# Designing a minibinder for a CHC2-type zinc finger

A phenylalanine sits in a loop between cysteines of our target, a zinc finger CHC2-type domain-containing protein from a Gammaproteobacteria bacterium. Beside it lie short strands and a lysine-bearing turn.

Target sequence: MSLAPIPQEFINELLARVDIVQLIDARVPLRKKGKNYIACCPFHAEKTPSFTVTPEKQFYYCFGCSVGGNALSFLMEYEKLSFVEAVYTSSATSKTSRI

Starting binder, 91 residues: QSSSSKRRLIMMISLFMEFLEDLGGDGARPAEVRKLKRNVRKILKSVDDDTKEALIALKKIARGLWRLLQEKDDVSDDLVDEFIDLMFEIR

The two are predicted to dock like this:
């Protein structure tokens, strides 16, 4: 069943509860380096890791191709999801007990 | 707008120079740090001539330094975190 327009407050709460590191690592294996995580970018071909995930910012960024965003942005780009689909996927990952 | 872009770039260059000072103080590669400082200062001198070109050159230096830091794997976690913050600023 489709939701009505998703309130911004729900989006903010969802992003606050989702762990971007866990969400990305399930799809793109990450290696911890300091406070950050790195990998070869899934959005362009490279052998030198330029894809970073920063837990403190809850943000990813690739210094090689300039793609970046939050957890929802990652799902939309990586899995080719619409915004609503990405919200559902994020919700199922972070809190499946929501009524 | 042009003066705002130039001022931001000069700030980025200053932050990059501060990082290179920290890297030089912690690292065992004074010749590489000295070369990088020279290259970044050359970019600073070119900002008035072509701000877009200077920014492109700074990004290239930053990406090259990132690759070097990966190969070393003996750079402290604090320096890696500082560099990622710097890369985010100049992205």
């Amino acid at each position: 069943m489709s939701l009505a327009p998703i309130p911004q407050e729900f989006i903010n709460e969802l992003l606050a509860r989702v762990d971007i590191v866990q969400l990305i690592d399930a799809r793109v294996p990450l290696r911890k380096k300091g406070k950050n995580y790195i990998a070869c970018c899934p959005f362009h071909a490279e052998k030198t890791p330029s894809f970073t995930v920063t837990p403190e910012k809850q943000f990813y960024y690739c210094f090689g191709c300039s793609v970046g965003g939050n957890a929802l942005s990652f799902l939309m780009e990586y899995e080719k999801l619409s915004f609503v689909e990405a919200v559902y996927t994020s919700s199922a990952t972070s809190k499946t007990s929501r009524i | 707008q042009s003066s705002s872009s130039k001022r931001r770039l000069i700030m980025m260059i200053s932050l990059f120079m501060e990082f290179l000072e920290d890297l030089g103080g912690d690292g065992a590669r004074p010749a590489e740090v000295r070369k990088l400082k020279r290259n970044v200062r050359k970019i600073l001198k070119s900002v008035d001539d072509d701000t877009k070109e200077a920014l492109i050159a700074l990004k290239k230096i930053a990406r090259g330094l990132w690759r070097l830091l990966q190969e070393k794997d003996d750079v402290s976690d604090d320096l890696v975190d500082e560099f990622i913050d710097l890369m985010f600023e100049i992205r």

The binder meets this site with helices 3 and 4. Every structure and binding effect here is computed; nothing is measured. Each mutant is made from the current lead and compared with it, and substitutions are always in the binder.

## Helix 4 and the target's strands

Q: Phe88, in helix 4, packs against target Lys57 and Phe59. How does phenylalanine 88 to methionine affect recognition?

A: Predicted recognition suffers. Methionine keeps those partners and also reaches target Tyr60 and Tyr61, but a flexible chain may fit this surface less well than a flat ring.

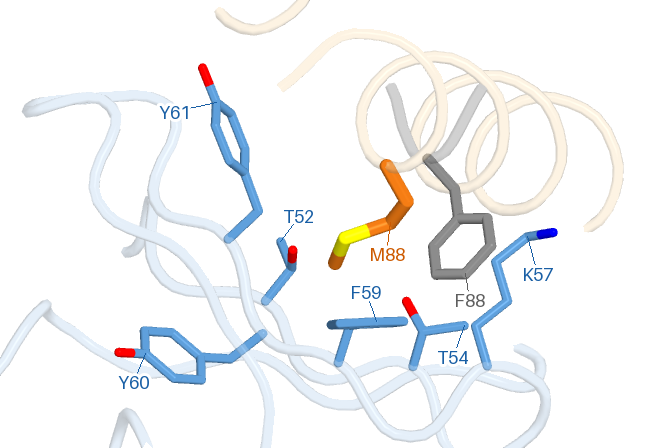
Phenylalanine 88 to methionine near target Lys57, Phe59, Tyr60 and Tyr61, with the old side chain gray, the new orange and target residues blue. Here and below, any dashes link polar atoms that lie close in one sampled model; the text goes by what most predictions agree on, which may be fewer bonds.

Q: Neighbouring Met87 rests on target Phe63. Where does methionine 87 to lysine rank?

A: Level with the current lead in predicted binding, so Met87 stays. Lysine touches target Tyr61 and Phe63, its hydrocarbon stem probably standing in for methionine.

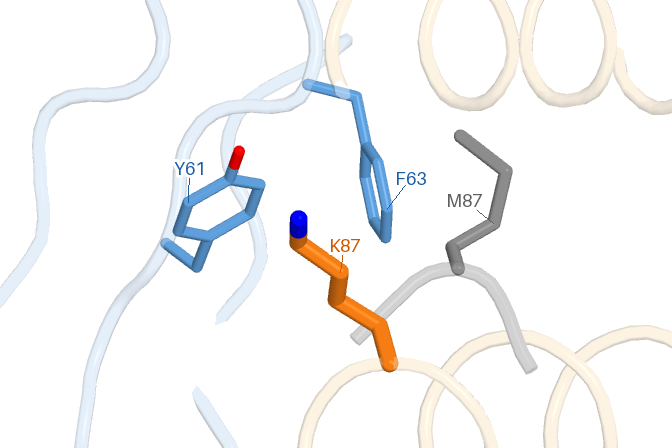
Methionine 87 to lysine, with target Tyr61 and Phe63.

Q: Asp85, within helix 4, only grazes target Lys57. Is the binder improved by aspartate 85 to proline?

A: It appears not; predicted binding worsens greatly, and no reliable bound arrangement emerges. Proline lacks the backbone NH a helix needs, so it probably distorts helix 4.

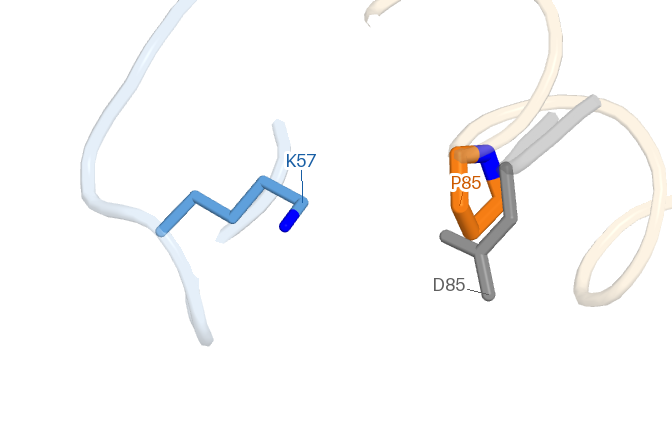
Aspartate 85 to proline, with target Lys57.

## The turn around target Lys35

Q: Asp81, in helix 4, packs against target Gly34 and Lys35 and hydrogen-bonds to the Lys35 backbone and Asn36. Does aspartate 81 to glutamate, together with methionine 87 to tyrosine beside target Phe63, reduce predicted affinity?

A: Yes, sharply. The binder cannot be placed with confidence, and this pair alone cannot tell us which substitution is responsible.

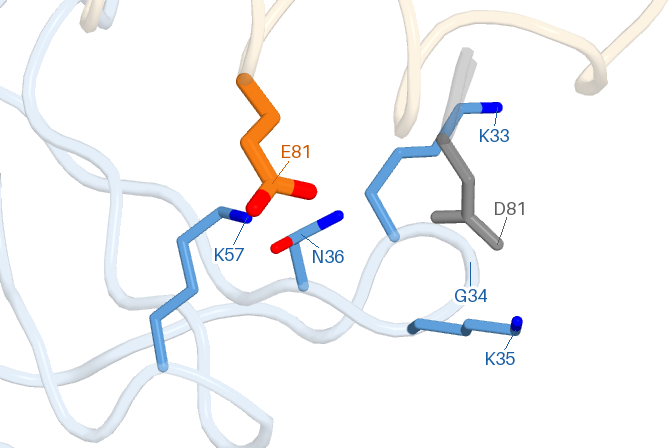
Aspartate 81 to glutamate, laid onto the earlier design's pose, with target Lys33, Gly34, Lys35, Asn36 and Lys57.

Q: What does aspartate 81 to glutamate alone do to recognition of that turn?

A: Predicted recognition suffers badly, again without a dependable pose. The charge is unchanged, so the extra methylene probably carries the carboxylate past its hydrogen-bond partners. This suffices for a large loss, leaving the effect of Tyr87 unknown.

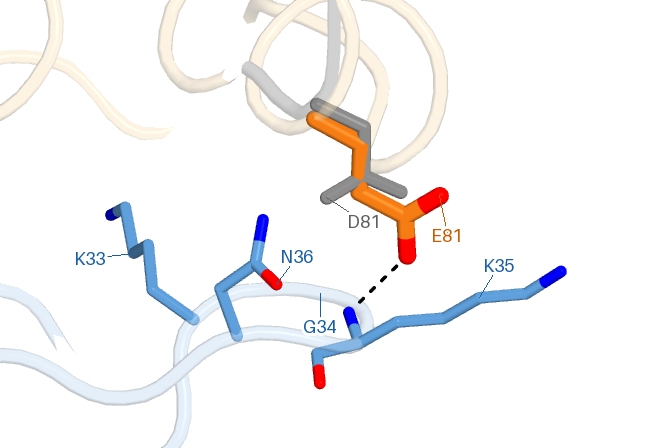
Aspartate 81 to glutamate, with target Lys33, Gly34, Lys35 and Asn36.

## The binder's tail and the aromatic strand

Q: Arg91, the binder's final residue, lies against target Tyr61. How does arginine 91 to isoleucine rank?

A: Above the current lead in predicted binding, and it takes over. Isoleucine packs against target Phe59 as well as Tyr61, while binder Phe88 gains target Thr54. A compact hydrophobic group probably suits these rings better than a long, charged one.

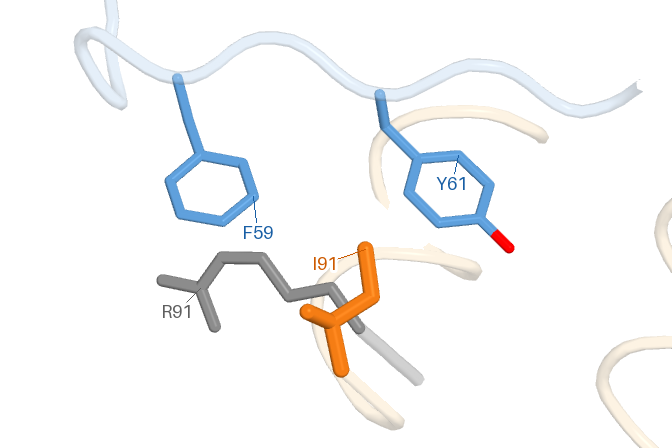
Arginine 91 to isoleucine, with target Phe59 and Tyr61.

Q: In helix 4, Ile84 touches target Asn36 and Phe63, and Phe88 touches target Thr54, Lys57 and Phe59. Do isoleucine 84 to valine and phenylalanine 88 to tryptophan improve the binder?

A: It appears not; predicted binding worsens. Tryptophan keeps its partners and adds a hydrogen bond to Thr54, but the shorter valine loses Phe63. Lost packing or the bulkier ring could be responsible.

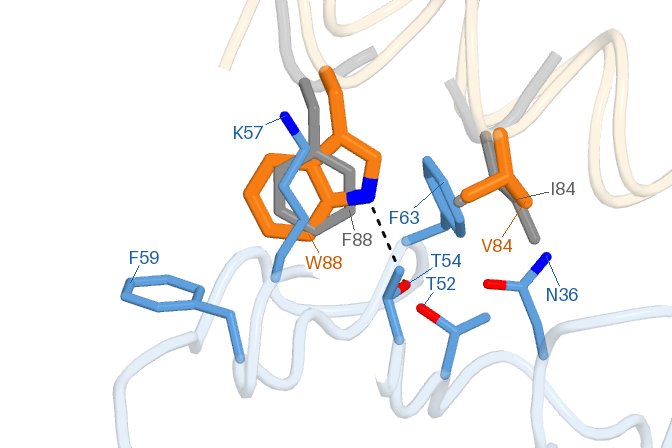
Isoleucine 84 to valine and phenylalanine 88 to tryptophan, with target Asn36, Thr52, Thr54, Lys57, Phe59 and Phe63.

## Around target Phe63 and Lys33

Q: Trp66, in helix 3, packs against target Ile38, Ser50, Thr52 and Phe63 and hydrogen-bonds to the Pro49 backbone. Does tryptophan 66 to arginine lower predicted affinity?

A: Yes, steeply, and no convincing complex is found. Arginine can donate hydrogen bonds, but presumably cannot replace the indole's broad, rigid surface.

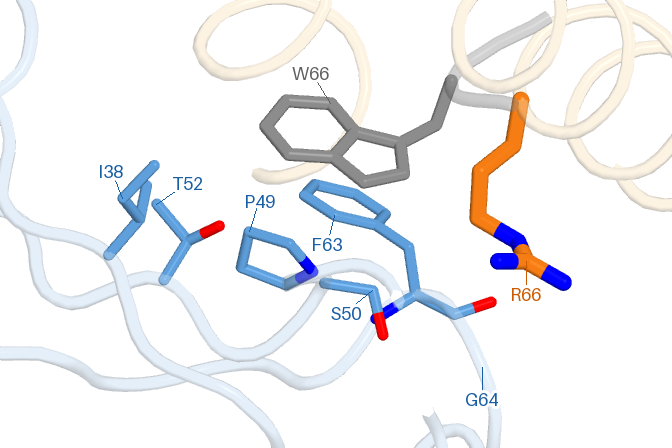
Tryptophan 66 to arginine, with target Ile38, Pro49, Ser50, Thr52, Phe63 and Gly64.

Q: Early in helix 4, Asp77 forms a salt bridge with target Lys33 and touches Gly34, while Val80 leans on Lys33. How do aspartate 77 to tyrosine and valine 80 to tyrosine affect recognition?

A: Predicted recognition falls a long way, and the pose becomes uncertain. The pair removes a complementary charge and may crowd the turn, though the effects cannot be separated.

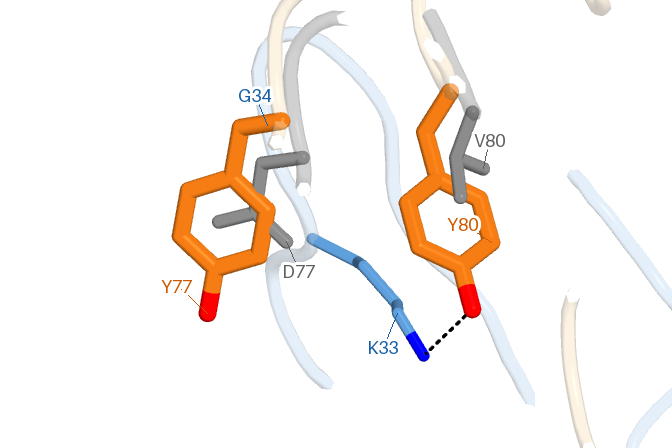
Aspartate 77 to tyrosine and valine 80 to tyrosine, with target Lys33 and Gly34.

Q: Phe83, in helix 4, now touches target Phe63. Where does phenylalanine 83 to leucine rank?

A: Higher in predicted binding, so it becomes the current lead. Leucine keeps the contact, binder Ile84 gains target Thr52, and the backbone of binder Val75 hydrogen-bonds to target Lys33. The smaller side chain may let the helix settle closer.

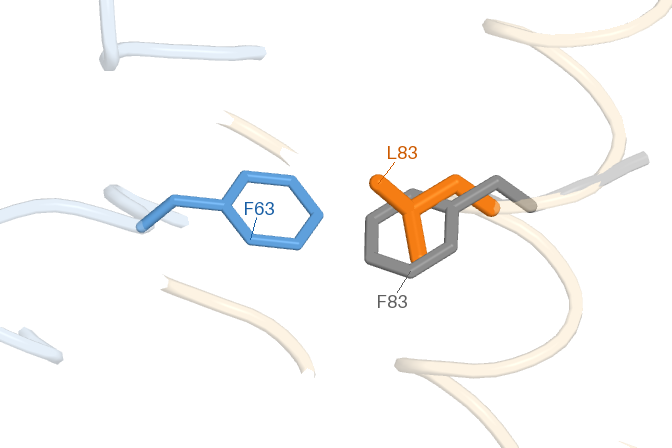
Phenylalanine 83 to leucine, with target Phe63.

Q: Ala62, in helix 3, also touches target Phe63. Is alanine 62 to glutamate an improvement?

A: It appears not; predicted binding is far weaker. Glutamate still meets the ring, but binder Ile91 loses target Tyr61. A larger, charged group is probably costly in this hydrophobic spot.

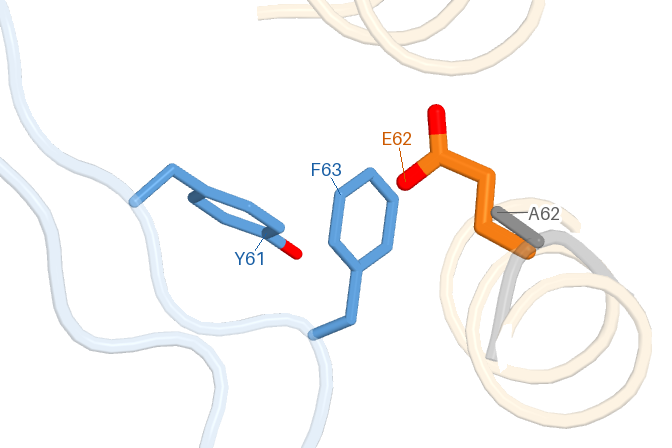
Alanine 62 to glutamate, with target Tyr61 and Phe63.

Q: Asp77 pairs with target Lys33 and packs against it and Gly34, while Asp85 now brushes target Lys35. Do aspartate 77 to tryptophan and aspartate 85 to glutamate reduce predicted affinity?

A: Yes, they do. Tryptophan touches Lys33 without a salt bridge, glutamate only skims target Lys57, and binder Val75, Val80 and Asp81 lose contacts with the turn. That loosening is a plausible cause, though neither substitution is tested alone.

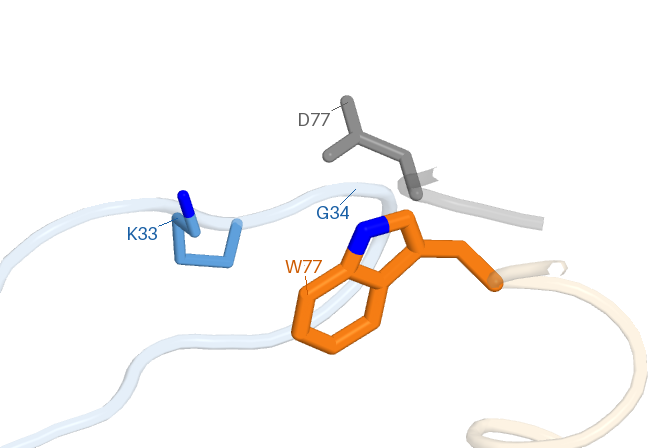
Aspartate 77 to tryptophan, with target Lys33 and Gly34.

## Across the strands and the interface rim

Q: Leu65, in helix 3, makes no lasting target contact, while Phe88 lies on target Thr54, Lys57 and Phe59. What do leucine 65 to methionine and phenylalanine 88 to tyrosine do to recognition?

A: Predicted recognition improves, and both pass into the current lead. Tyrosine keeps the same partners and methionine gains none, so the contacts neither explain the gain nor assign the credit.

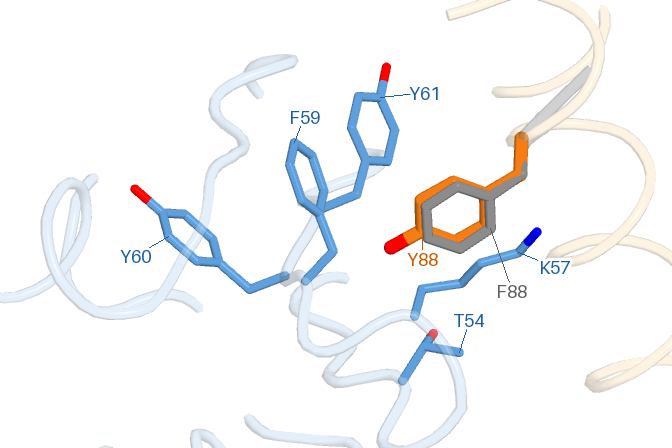
Phenylalanine 88 to tyrosine, with target Thr54, Lys57, Phe59, Tyr60 and Tyr61.

Q: Terminal Ile91 now packs against target Tyr61. How does isoleucine 91 to glutamine rank?

A: Below the current lead in predicted binding. Glutamine shifts to target Phe59, and binder Val75 and Asp77 lose contacts with target Lys33. Like the earlier arginine, it may be too polar for this patch.

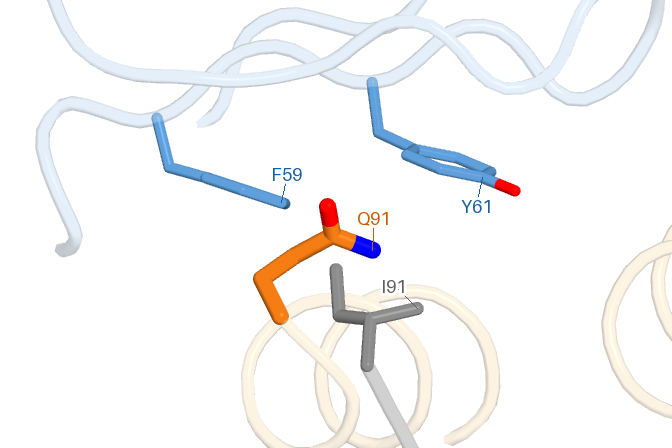
Isoleucine 91 to glutamine, with target Phe59 and Tyr61.

Q: Asp77 holds its salt bridge to target Lys33, and Ile84 packs against target Asn36, Thr52 and Phe63. Do aspartate 77 to tyrosine and isoleucine 84 to serine improve the binder?

A: It appears not; predicted binding drops heavily. Tyrosine touches target Lys33 and Gly34 without the charge pairing, and serine trades isoleucine's packing for a hydrogen bond to Asn36. Either loss could matter.

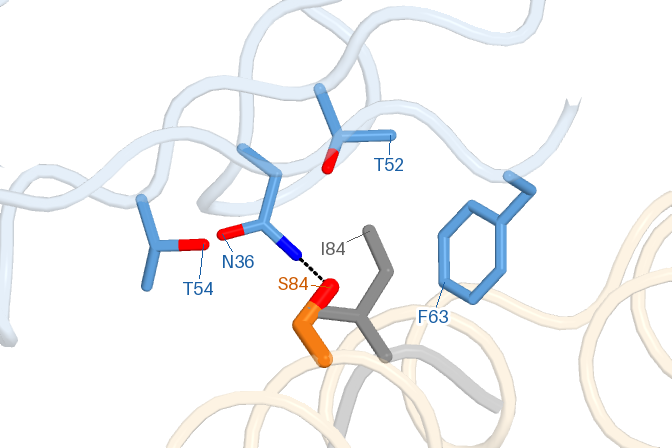
Isoleucine 84 to serine, with target Asn36, Thr52, Thr54 and Phe63.

Q: Val80 rests against target Lys33. Does valine 80 to alanine reduce predicted affinity?

A: No, it leaves it about as is, and Val80 stays. Alanine still reaches Lys33, suggesting that a small side chain is enough.

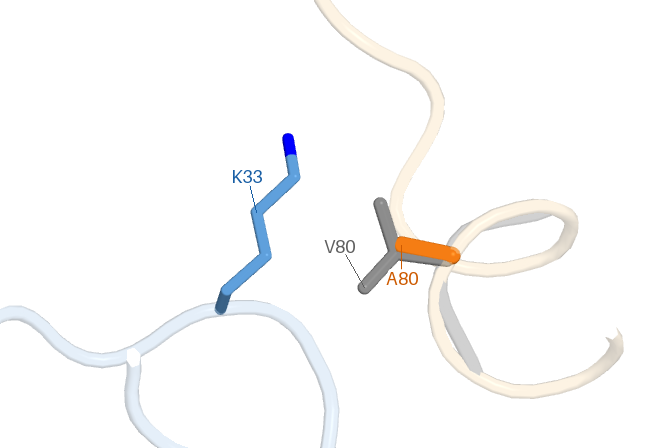
Valine 80 to alanine, with target Lys33.

Q: Lys42, in helix 2, has no persistent target contact. How does lysine 42 to arginine affect recognition?

A: Predicted recognition looks essentially the same, so Lys42 stays. Arginine keeps the charge and likewise finds no steady partner on the target.

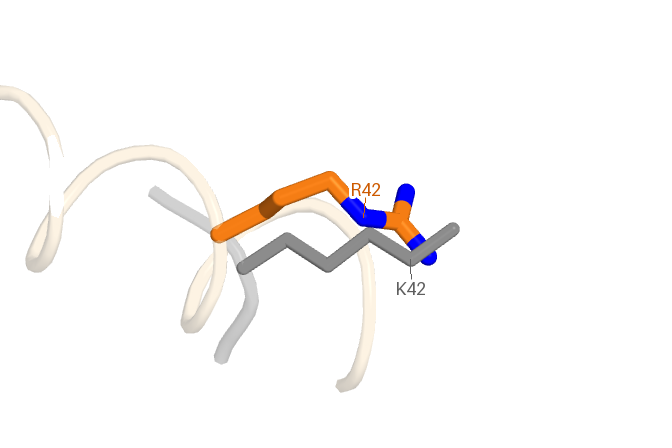
Lysine 42 to arginine, with no target residue near enough to draw.

## The whole interface

The best design carries arginine 91 to isoleucine, phenylalanine 83 to leucine, leucine 65 to methionine and phenylalanine 88 to tyrosine. Its predicted binding is far better than the starting design's, and its interface is modelled with confidence.

Final sequence: QSSSSKRRLIMMISLFMEFLEDLGGDGARPAEVRKLKRNVRKILKSVDDDTKEALIALKKIARGMWRLLQEKDDVSDDLVDELIDLMYEII

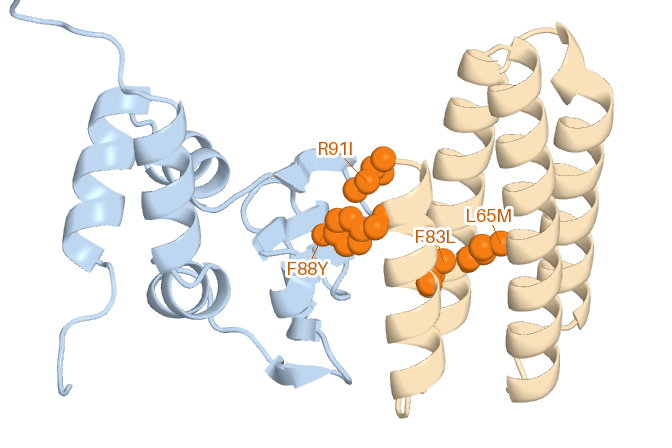
The final complex, target pale blue and binder pale orange, with side chains that differ from the start as orange spheres.

Around target Phe63, the predictions favor hydrophobic packing from binder Trp66, Leu83 and Ile84, with small Ala62 alongside. Over target Thr54, Lys57, Phe59 and Tyr61, they favor a single aromatic ring at binder position 88 and a compact hydrophobe at 91.

At the target's turn from Lys33 to Asn36, they favor short acidic side chains: binder Asp81 for its hydrogen bonds, and probably Asp77 for its salt bridge, although that residue is never changed alone. Binder position 80 tolerates alanine, and 87 tolerates lysine.

The predictions argue against proline within helix 4, glutamate at binder position 62 or 81, arginine at 66, methionine at 88 and long polar side chains at 91.